Scientist: How does a small protein grip a site where exposed greasy side chains lie among charged loops and open stretches of backbone?

Colleague: It has to cover the hydrophobic groups while finding partners for the polar ones it buries. Here the target is a serine/threonine protein kinase from Roseibium sp. RKSG952, possibly just one domain. Every structure and binding effect we discuss is computed rather than measured.

Scientist: The target sequence is: MFLSAGPANADAACPLPEDGVWVNPYAKRKEITRIEIESTCQDGTVRARVRAFTSCSPRDCKWGWTDADLRERGGLRVDLVGFLGTKAMTLTRFGNLLDAHVIDKPHDPDIAAQETTYNLIKK

The starting minibinder, 88 residues long, is: MRVTYTFFFNGRRFIATMPLKQFKQALDNLPAEVEYEKIEKLIELVKAVLENPPNVNEDGIELLRDEKGREVYHVYVSDGIQLYVRID

In silico complex, binder last:
């Protein structure tokens, strides 16, 4: 099957299908428990922002709202910057699953970056 | 405008350079990972530096100059919690 060029205006869905609250009910300590995605439309432009939560004591640690880049073939790219490290994230939706590919980059030069993939469920 | 910092935290050193907007976001996120009253004090002092850089005068903040004459703010909370920050 050969797909010809589709209508360019249909590519700017709003809200994005990634919009919503995505949960990881099996999160272990320091793992992501929740990712929230918000998109807005203004003047034909779609913008997205992302926040995340990690399992901490006594309550989840928050990684606040950050502007995300929309990827050409779908999905989002965002860097959540903290004081001790940065989470470089690529988010890809597959129906009611959100694949989150996360590179944790500690700001400590003696600690190597860690790569983790999460599968979150739409709440 | 960019911020360069060296953060000494319980025997470890964290170093980063980032745009000021990202640094402010990082400050607002820090308490979520560390639940110490001392970290809350650090954040308070750093925000005071950001509000009035050349004129800040608070206990725990010292204005230093590096080898190139650039202003560096030393924010001291305890021997295990200190921050050196330069705003460019």
């Amino acid at each position: 099957m050969f797909l010809s060029a589709g209508p360019a205006n249909a590519d700017a869905a709003c809200p994005l299908p990634e919009d919503g609250v995505w949960v990881n009910p099996y999160a272990k300590r320091k793992e992501i428990t929740r990712i929230e995605i918000e998109s807005t439309c203004q003047d034909g432009t779609v913008r997205a922002r992302v926040r995340a939560f990690t399992s901490c004591s006594p309550r989840d640690c928050k990684w606040g709202w950050t502007d995300a880049d929309l990827r050409e073939r779908g999905g989002l790219r965002v860097d959540l910057v903290g004081f001790l490290g940065t989470k470089a994230m690529t988010l890809t939706r597959f129906g009611n699953l959100l694949d989150a590919h996360v590179i944790d980059k500690p700001h400590d030069p003696d600690i190597a970056a860690q790569e983790t993939t999460y599968n979150l469920i739409k709440k | 405008m960019r911020v360069t910092y060296t953060f000494f935290f319980n025997g470890r050193r964290f170093i980063a350079t980032m745009p000021l907007k990202q640094f402010k976001q990082a400050l607002d996120n820090l308490p979520a990972e560390v639940e110490y009253e001392k970290i809350e004090k650090l954040i308070e002092l750093v925000k005071a530096v950001l509000e009035n850089p050349p004129n800040v005068n608070e206990d725990g903040i010292e204005l230093l100059r590096d080898e190139k004459g650039r202003e560096v703010y030393h924010v001291y909370v305890s021997d295990g919690i200190q921050l050196y920050v330069r705003i460019d």

Where do they meet?

Colleague: The binder's first helix and neighboring strands surround target Phe83, with Val81 and Leu84 alongside. Its second strand runs past target His107 and Asp108. Each variant is compared with the incumbent, the best design so far, and mutations always refer to the binder.

Scientist: Take Phe7Ile/Ala26Phe. Phe7 rests on target Phe83 and Leu84, and Ala26 on Val81, Gly82 and Phe83.

Colleague: That is a far poorer predicted binder, with no reliable pose. A ring may not fit where alanine lies so close to the target, though the change at position 7 could contribute.

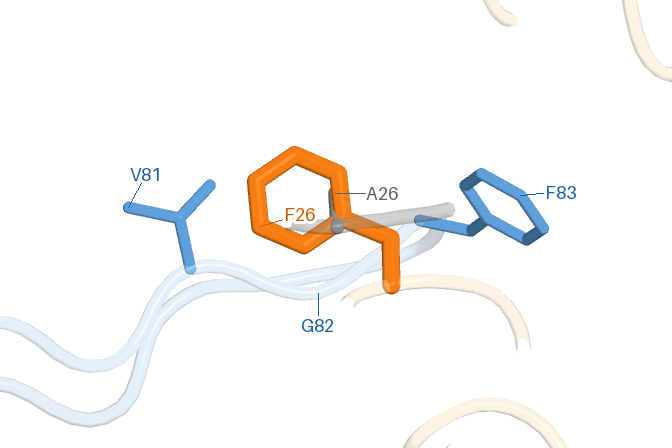
Ala26Phe beside target Val81, Gly82 and Phe83, with the old side chain gray, the new one orange and target residues blue. The close-ups each come from a single predicted structure, whose polar contacts are dashed; a bond that most other predictions lack is treated as absent in the text.

Scientist: What about Phe14Arg/Glu33Val? Phe14 covers target Leu84, His107 and Asp108, while Glu33 grazes Cys56 and Cys61.

Colleague: The pair makes a poorer predicted binder, and its placement is uncertain. Arginine could in principle pair with Asp108, but probably covers Leu84 less well than a ring.

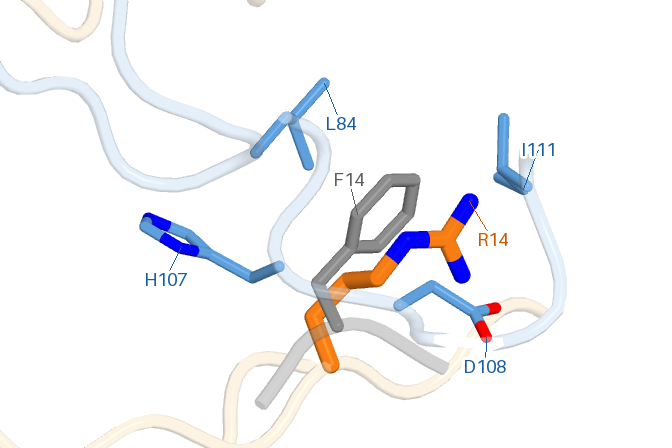
Phe14Arg with target Leu84, His107, Asp108 and Ile111.

Scientist: Gln25Arg/Glu33Asn changes that glutamate too, plus a glutamine that hydrogen-bonds to the backbone of target Trp65.

Colleague: It is a poorer predicted binder, without a dependable pose. Losing the hydrogen bond or making the helix more positive could each matter.

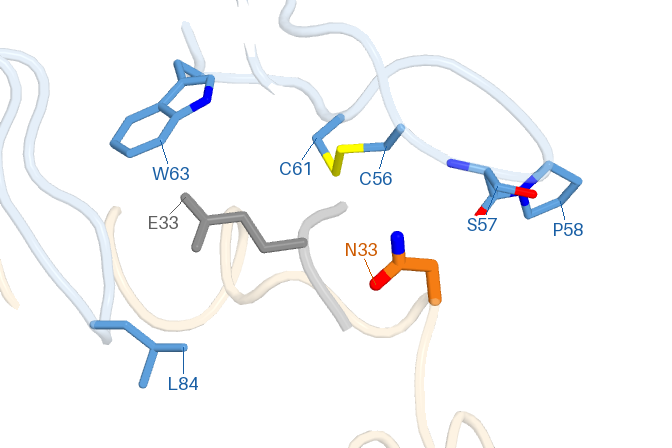
Glu33Asn, overlaid on the earlier pose, near target Cys56, Cys61 and Trp63.

Scientist: In Met18Phe/Phe23Thr, the methionine lies against target Val81 and the phenylalanine against Phe83.

Colleague: The result is a much poorer predicted binder that finds no convincing position. Threonine likely leaves a gap beside Phe83, and a rigid ring may fit Val81 less well than flexible methionine.

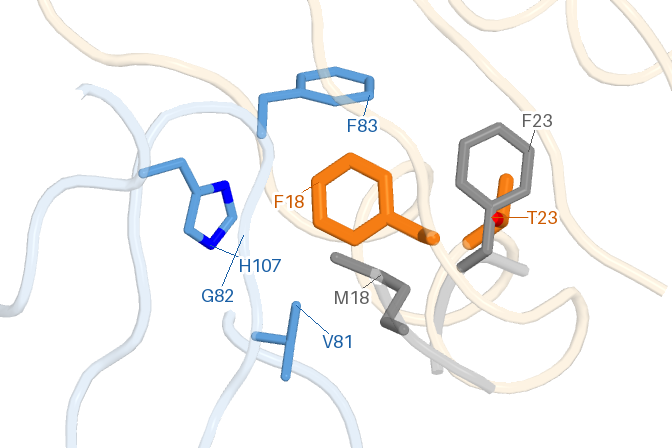
Met18Phe and Phe23Thr with target Val81, Gly82, Phe83 and His107.

Scientist: And Arg12Leu/Leu83Phe? Arg12 forms a salt bridge with target Asp108, and the binder's Leu83, on its fifth strand, touches the target's Phe83.

Colleague: A poorer predicted binder, whose docking is unresolved. Leucine cannot make the salt bridge, and the added ring may crowd the target's own.

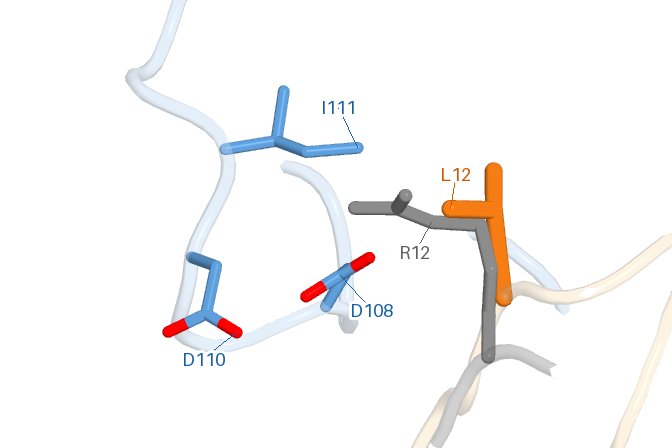
Arg12Leu near target Asp108, Asp110 and Ile111.

Scientist: Arg13Lys/Ala16Pro sits in the second strand. Arg13 brushes target His107, Asp108 and Pro109, and Ala16 leans on His107.

Colleague: This variant is a far poorer predicted binder, with no trustworthy pose. Proline lacks an amide hydrogen and may distort the strand just where binder Ile15 pairs with the backbone of His107.

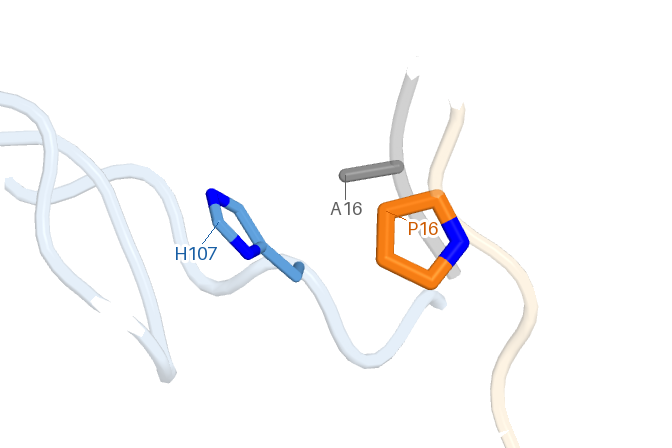
Ala16Pro beside target His107.

Scientist: How does Arg12Ala/Phe14Met fare? It changes the partner of target Asp108 and the ring over Leu84 and His107.

Colleague: It is a much poorer predicted binder, and no clear arrangement emerges. Removing both the charge and the flat aromatic face plausibly loosens that end of the interface.

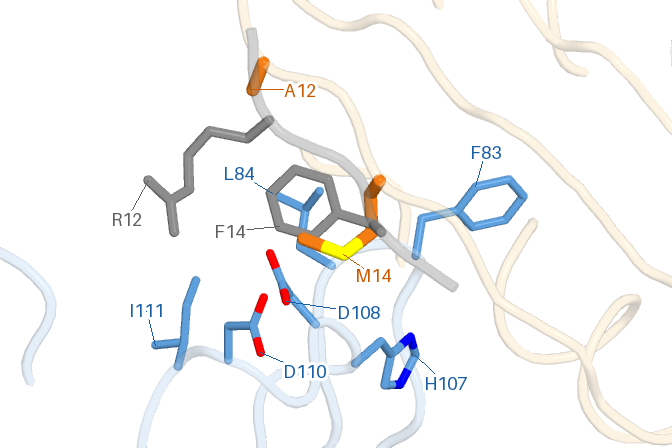
Phe14Met and Arg12Ala near target Leu84, His107 and Asp108.

Scientist: Phe7Tyr/Leu27Arg alters residues that both contact target Phe83, with Phe7 also reaching Leu84.

Colleague: They yield a far poorer predicted binder, lacking a credible pose. A hydroxyl and a charge may be costly to bury in this oily cluster, though their effects can't be separated.

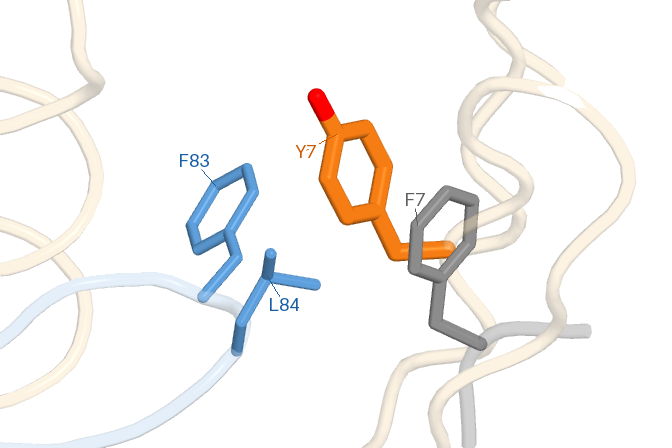
Phe7Tyr beside target Phe83 and Leu84.

Scientist: Then Phe7Val/Leu30Lys: the same phenylalanine, and a helix leucine that also meets target Phe83.

Colleague: It is a comparable predicted binder, so the incumbent stays. Val7 still touches Phe83 and Leu84. Binder Lys30 instead lies against target Cys61 and makes a backbone-to-backbone hydrogen bond with Lys62. Binder Val34 gains contact with Leu84, while Tyr5 loses its hydrogen bond to His107. Gains and losses may cancel, and in this setting position 7 needs no ring.

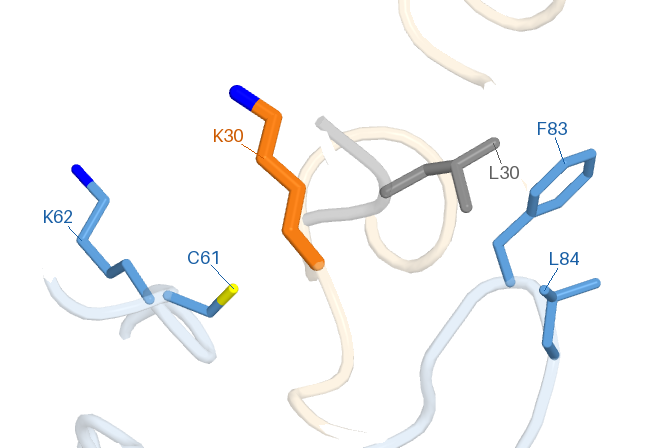
Leu30Lys with target Cys61, Lys62, Phe83 and Leu84.

Scientist: What of Arg13Glu/Phe23Tyr? Arg13 skims the target's His107 to Pro109 stretch, and Phe23 presses on Phe83.

Colleague: A far poorer predicted binder results, with its position unsettled. Glutamate might repel Asp108, or the tyrosine hydroxyl might lack room and a partner.

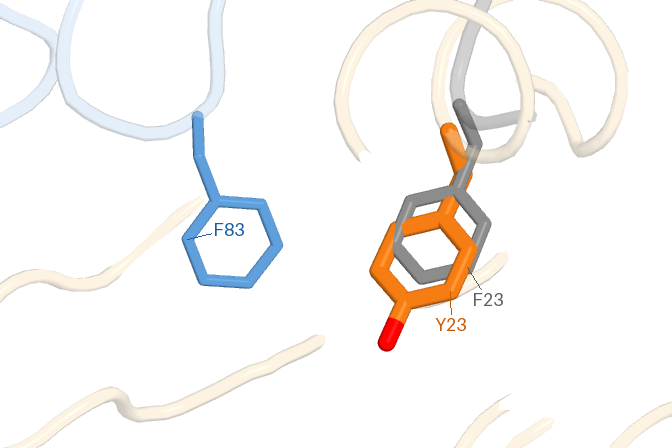
Phe23Tyr beside target Phe83.

Scientist: Arg12Lys/Glu33Arg changes the salt bridge to target Asp108 and the glutamate near Cys56 and Cys61.

Colleague: That is a poorer predicted binder, again without a firm pose. Lysine may not reproduce arginine's geometry, and Arg33 could be repelled by target Arg29 and Lys30.

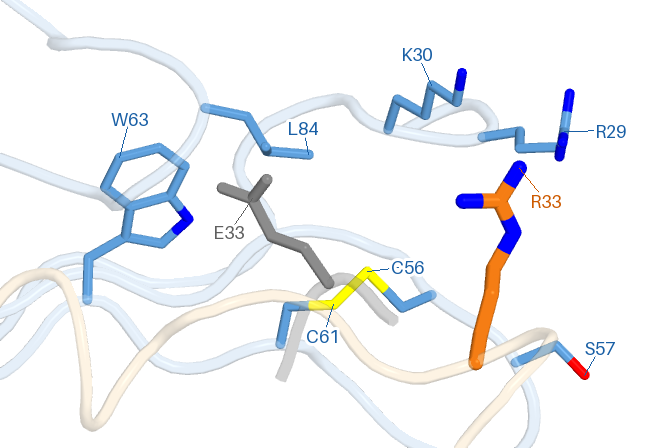
Glu33Arg, overlaid on the earlier pose, near target Arg29, Lys30, Cys61 and Trp63.

Scientist: Consider Ala32Ser/Val46Ile. Ala32, late in the first helix, hardly reaches target Cys56 and Cys61. Val46, in the second helix, has no steady target contact.

Colleague: This is a better predicted binder and becomes the incumbent. Ser32 hydrogen-bonds to the backbone of target Ser57, and Ile46 just reaches Phe83. A small hydroxyl seems to suit exposed backbone, and the extra carbon may fill out the hydrophobic cluster. Either could account for the gain.

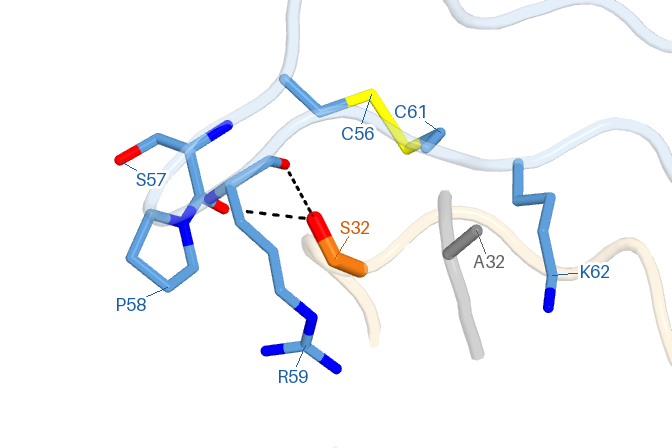
Ala32Ser near target Cys56, Ser57, Cys61 and Lys62.

Scientist: On that background comes Arg13Lys/Asn55Asp. Arg13 lightly touches target His107, Asp108 and Pro109, and loop residue Asn55 has no lasting contact.

Colleague: It comes out a poorer predicted binder. Lys13 keeps the glancing contacts, and Asp55 makes none. Binder Gln25 gains a hydrogen bond to target Thr66, while Leu30 leaves Phe83. That lost packing may matter, but the contacts don't show how the mutations cause it.

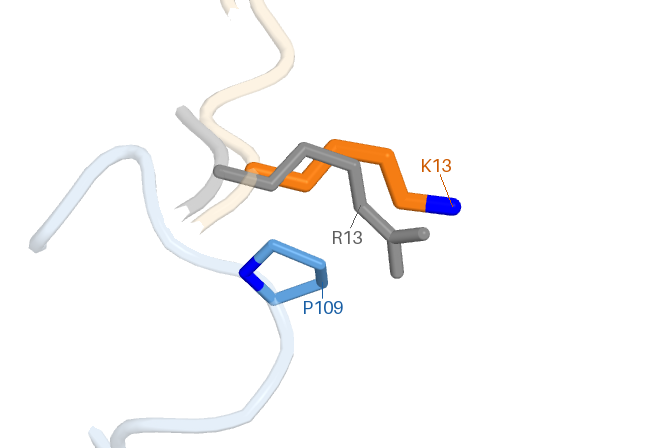
Arg13Lys beside target Pro109.

Scientist: And Asn29Phe/Tyr36His? Asn29 rests on target Trp63 and hydrogen-bonds to the backbones of Gly64 and Val81. Tyr36, in a loop, grazes target Arg59.

Colleague: The variant is a far poorer predicted binder, with no reliable placement. Asparagine's amide can bridge those two target segments, whereas phenylalanine is bulkier and offers no such bonds. That is the likelier cause, though it isn't isolated.

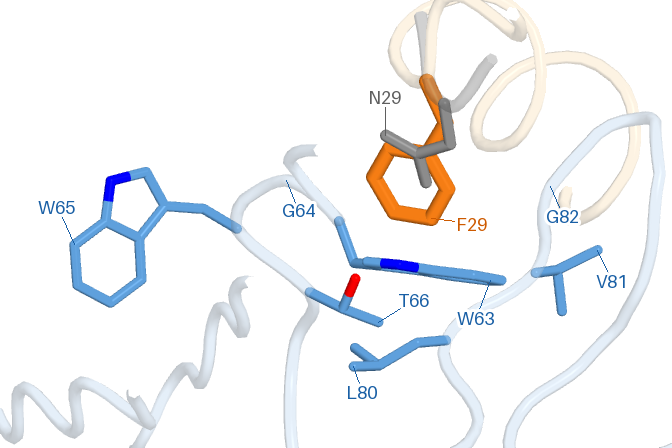
Asn29Phe among target Trp63, Gly64, Trp65 and Val81.

Scientist: Tyr36Asp/Pro53Phe replaces that tyrosine near target Arg59 and a loop proline with no steady target contact.

Colleague: It is a far better predicted binder, and takes over as incumbent. Neither new residue holds a steady contact with the target. Binder Ser32 now nestles against target Cys61 and Trp63 and hydrogen-bonds to the backbone of Lys62, while Pro31 loses contact with Leu84. The loop changes may reseat the end of the helix, but direct contacts don't explain the improvement.

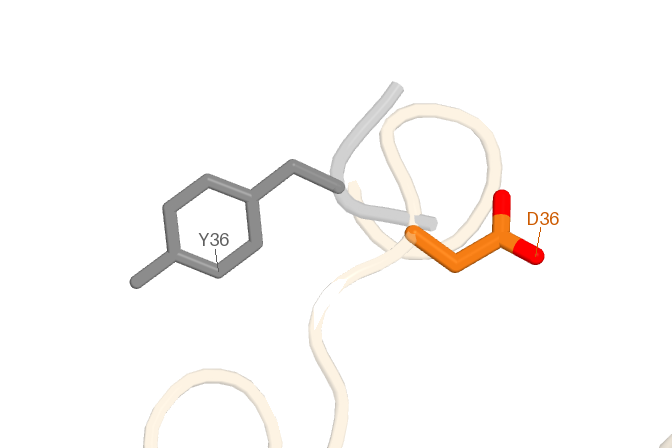
Tyr36Asp, with the old binder overlaid on the new pose and no target residue close enough to draw.

Scientist: With those carried forward, try Ile15Ser/His74Arg. Ile15 pairs backbone to backbone with target His107, and His74, on the fourth strand, has no steady contact.

Colleague: That gives a roughly equivalent predicted binder, and the incumbent stands. Ser15 keeps the hydrogen bond, presumably because it needs only main-chain atoms, and Arg74 stays unengaged.

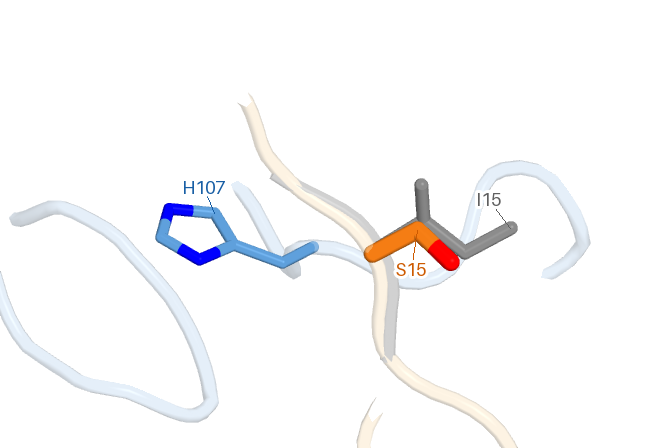
Ile15Ser beside target His107.

Scientist: What about Ile15Ser/Leu83Val? It changes the same partner of target His107, plus the binder leucine touching target Phe83.

Colleague: This one is a far poorer predicted binder, with no dependable pose. Since Ser15 is tolerated alongside Arg74, suspicion falls on valine, which may be too short to reach Phe83 or support the binder's core.

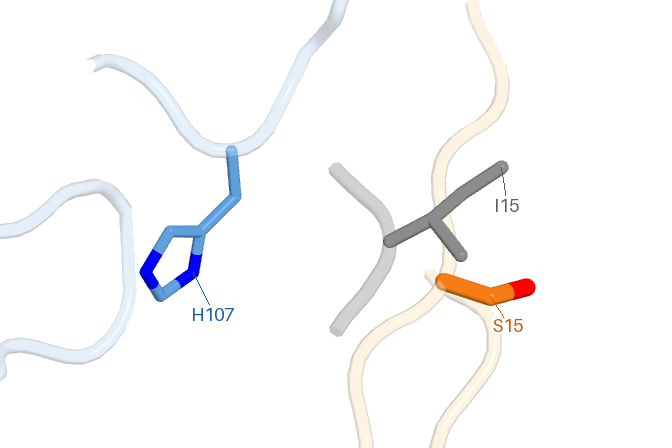
Ile15Ser next to target His107.

Scientist: And Phe14Gln/Ser32Asp? Phe14 covers target Leu84, His107 and Asp108. Ser32 sits against Cys61 and Trp63, bonded to the backbone of Lys62.

Colleague: It is a much poorer predicted binder, and its docking is uncertain. Glutamine gives up the aromatic cover, while aspartate brings charge into a snug spot and cannot donate a hydrogen bond as serine can. Both may hurt.

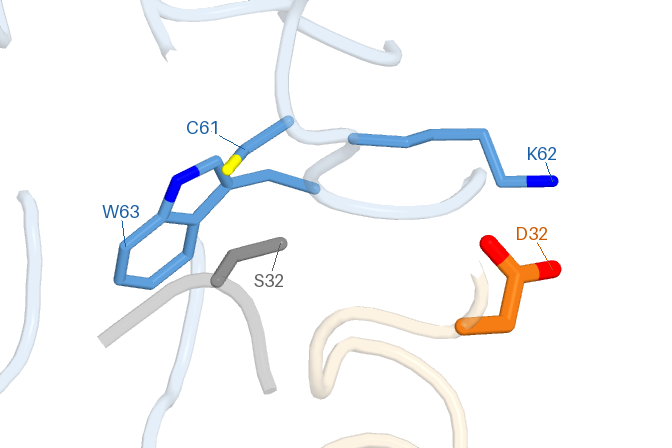
Ser32Asp, overlaid on the earlier pose, with target Cys61, Lys62 and Trp63.

Scientist: Which design is best overall?

Colleague: The one carrying Ala32Ser/Tyr36Asp/Val46Ile/Pro53Phe. It is a far better predicted binder than the start, with a confidently modelled interface. Its sequence is: MRVTYTFFFNGRRFIATMPLKQFKQALDNLPSEVEDEKIEKLIELIKAVLENFPNVNEDGIELLRDEKGREVYHVYVSDGIQLYVRID

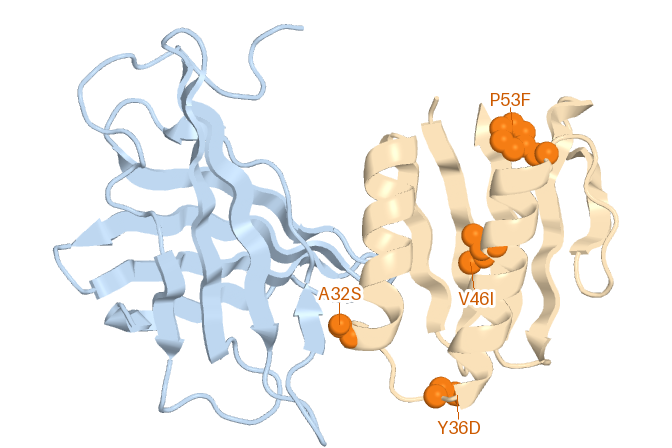
The final complex, with the target pale blue, the binder pale orange and side chains that differ from the start as orange spheres.

Scientist: So what does this target want from a binder?

Colleague: The predictions favor a close hydrophobic socket for target Phe83, built from binder Tyr5, Phe7, Phe23, Ala26, Leu27, Leu30, Ile46 and Leu83, with Met18 on neighboring Val81. Beside it, they favor binder Phe14 over target Leu84 and His107, Arg12 paired with Asp108, and a regular strand backbone at position 15.

Along the helix, they favor polar groups that meet the target's backbone: Asn29 with Gly64 and Val81, Ser32 with Lys62, and Glu33, which in the final model bonds to Phe83, Leu84 and Gly85. Salt bridges from binder Lys21 to target Asp67 and binder Glu35 to target Arg29 complete the rim. The loop pair Asp36 and Phe53 is favored too, apparently indirectly.

Because the mutations come in pairs, the cautions are inferences. The predictions argue against bulk at binder positions 26 and 29, proline at 16, replacing Arg12, Phe14 or Glu33, resizing Phe23 or Leu83, and putting charge at 27 or 32.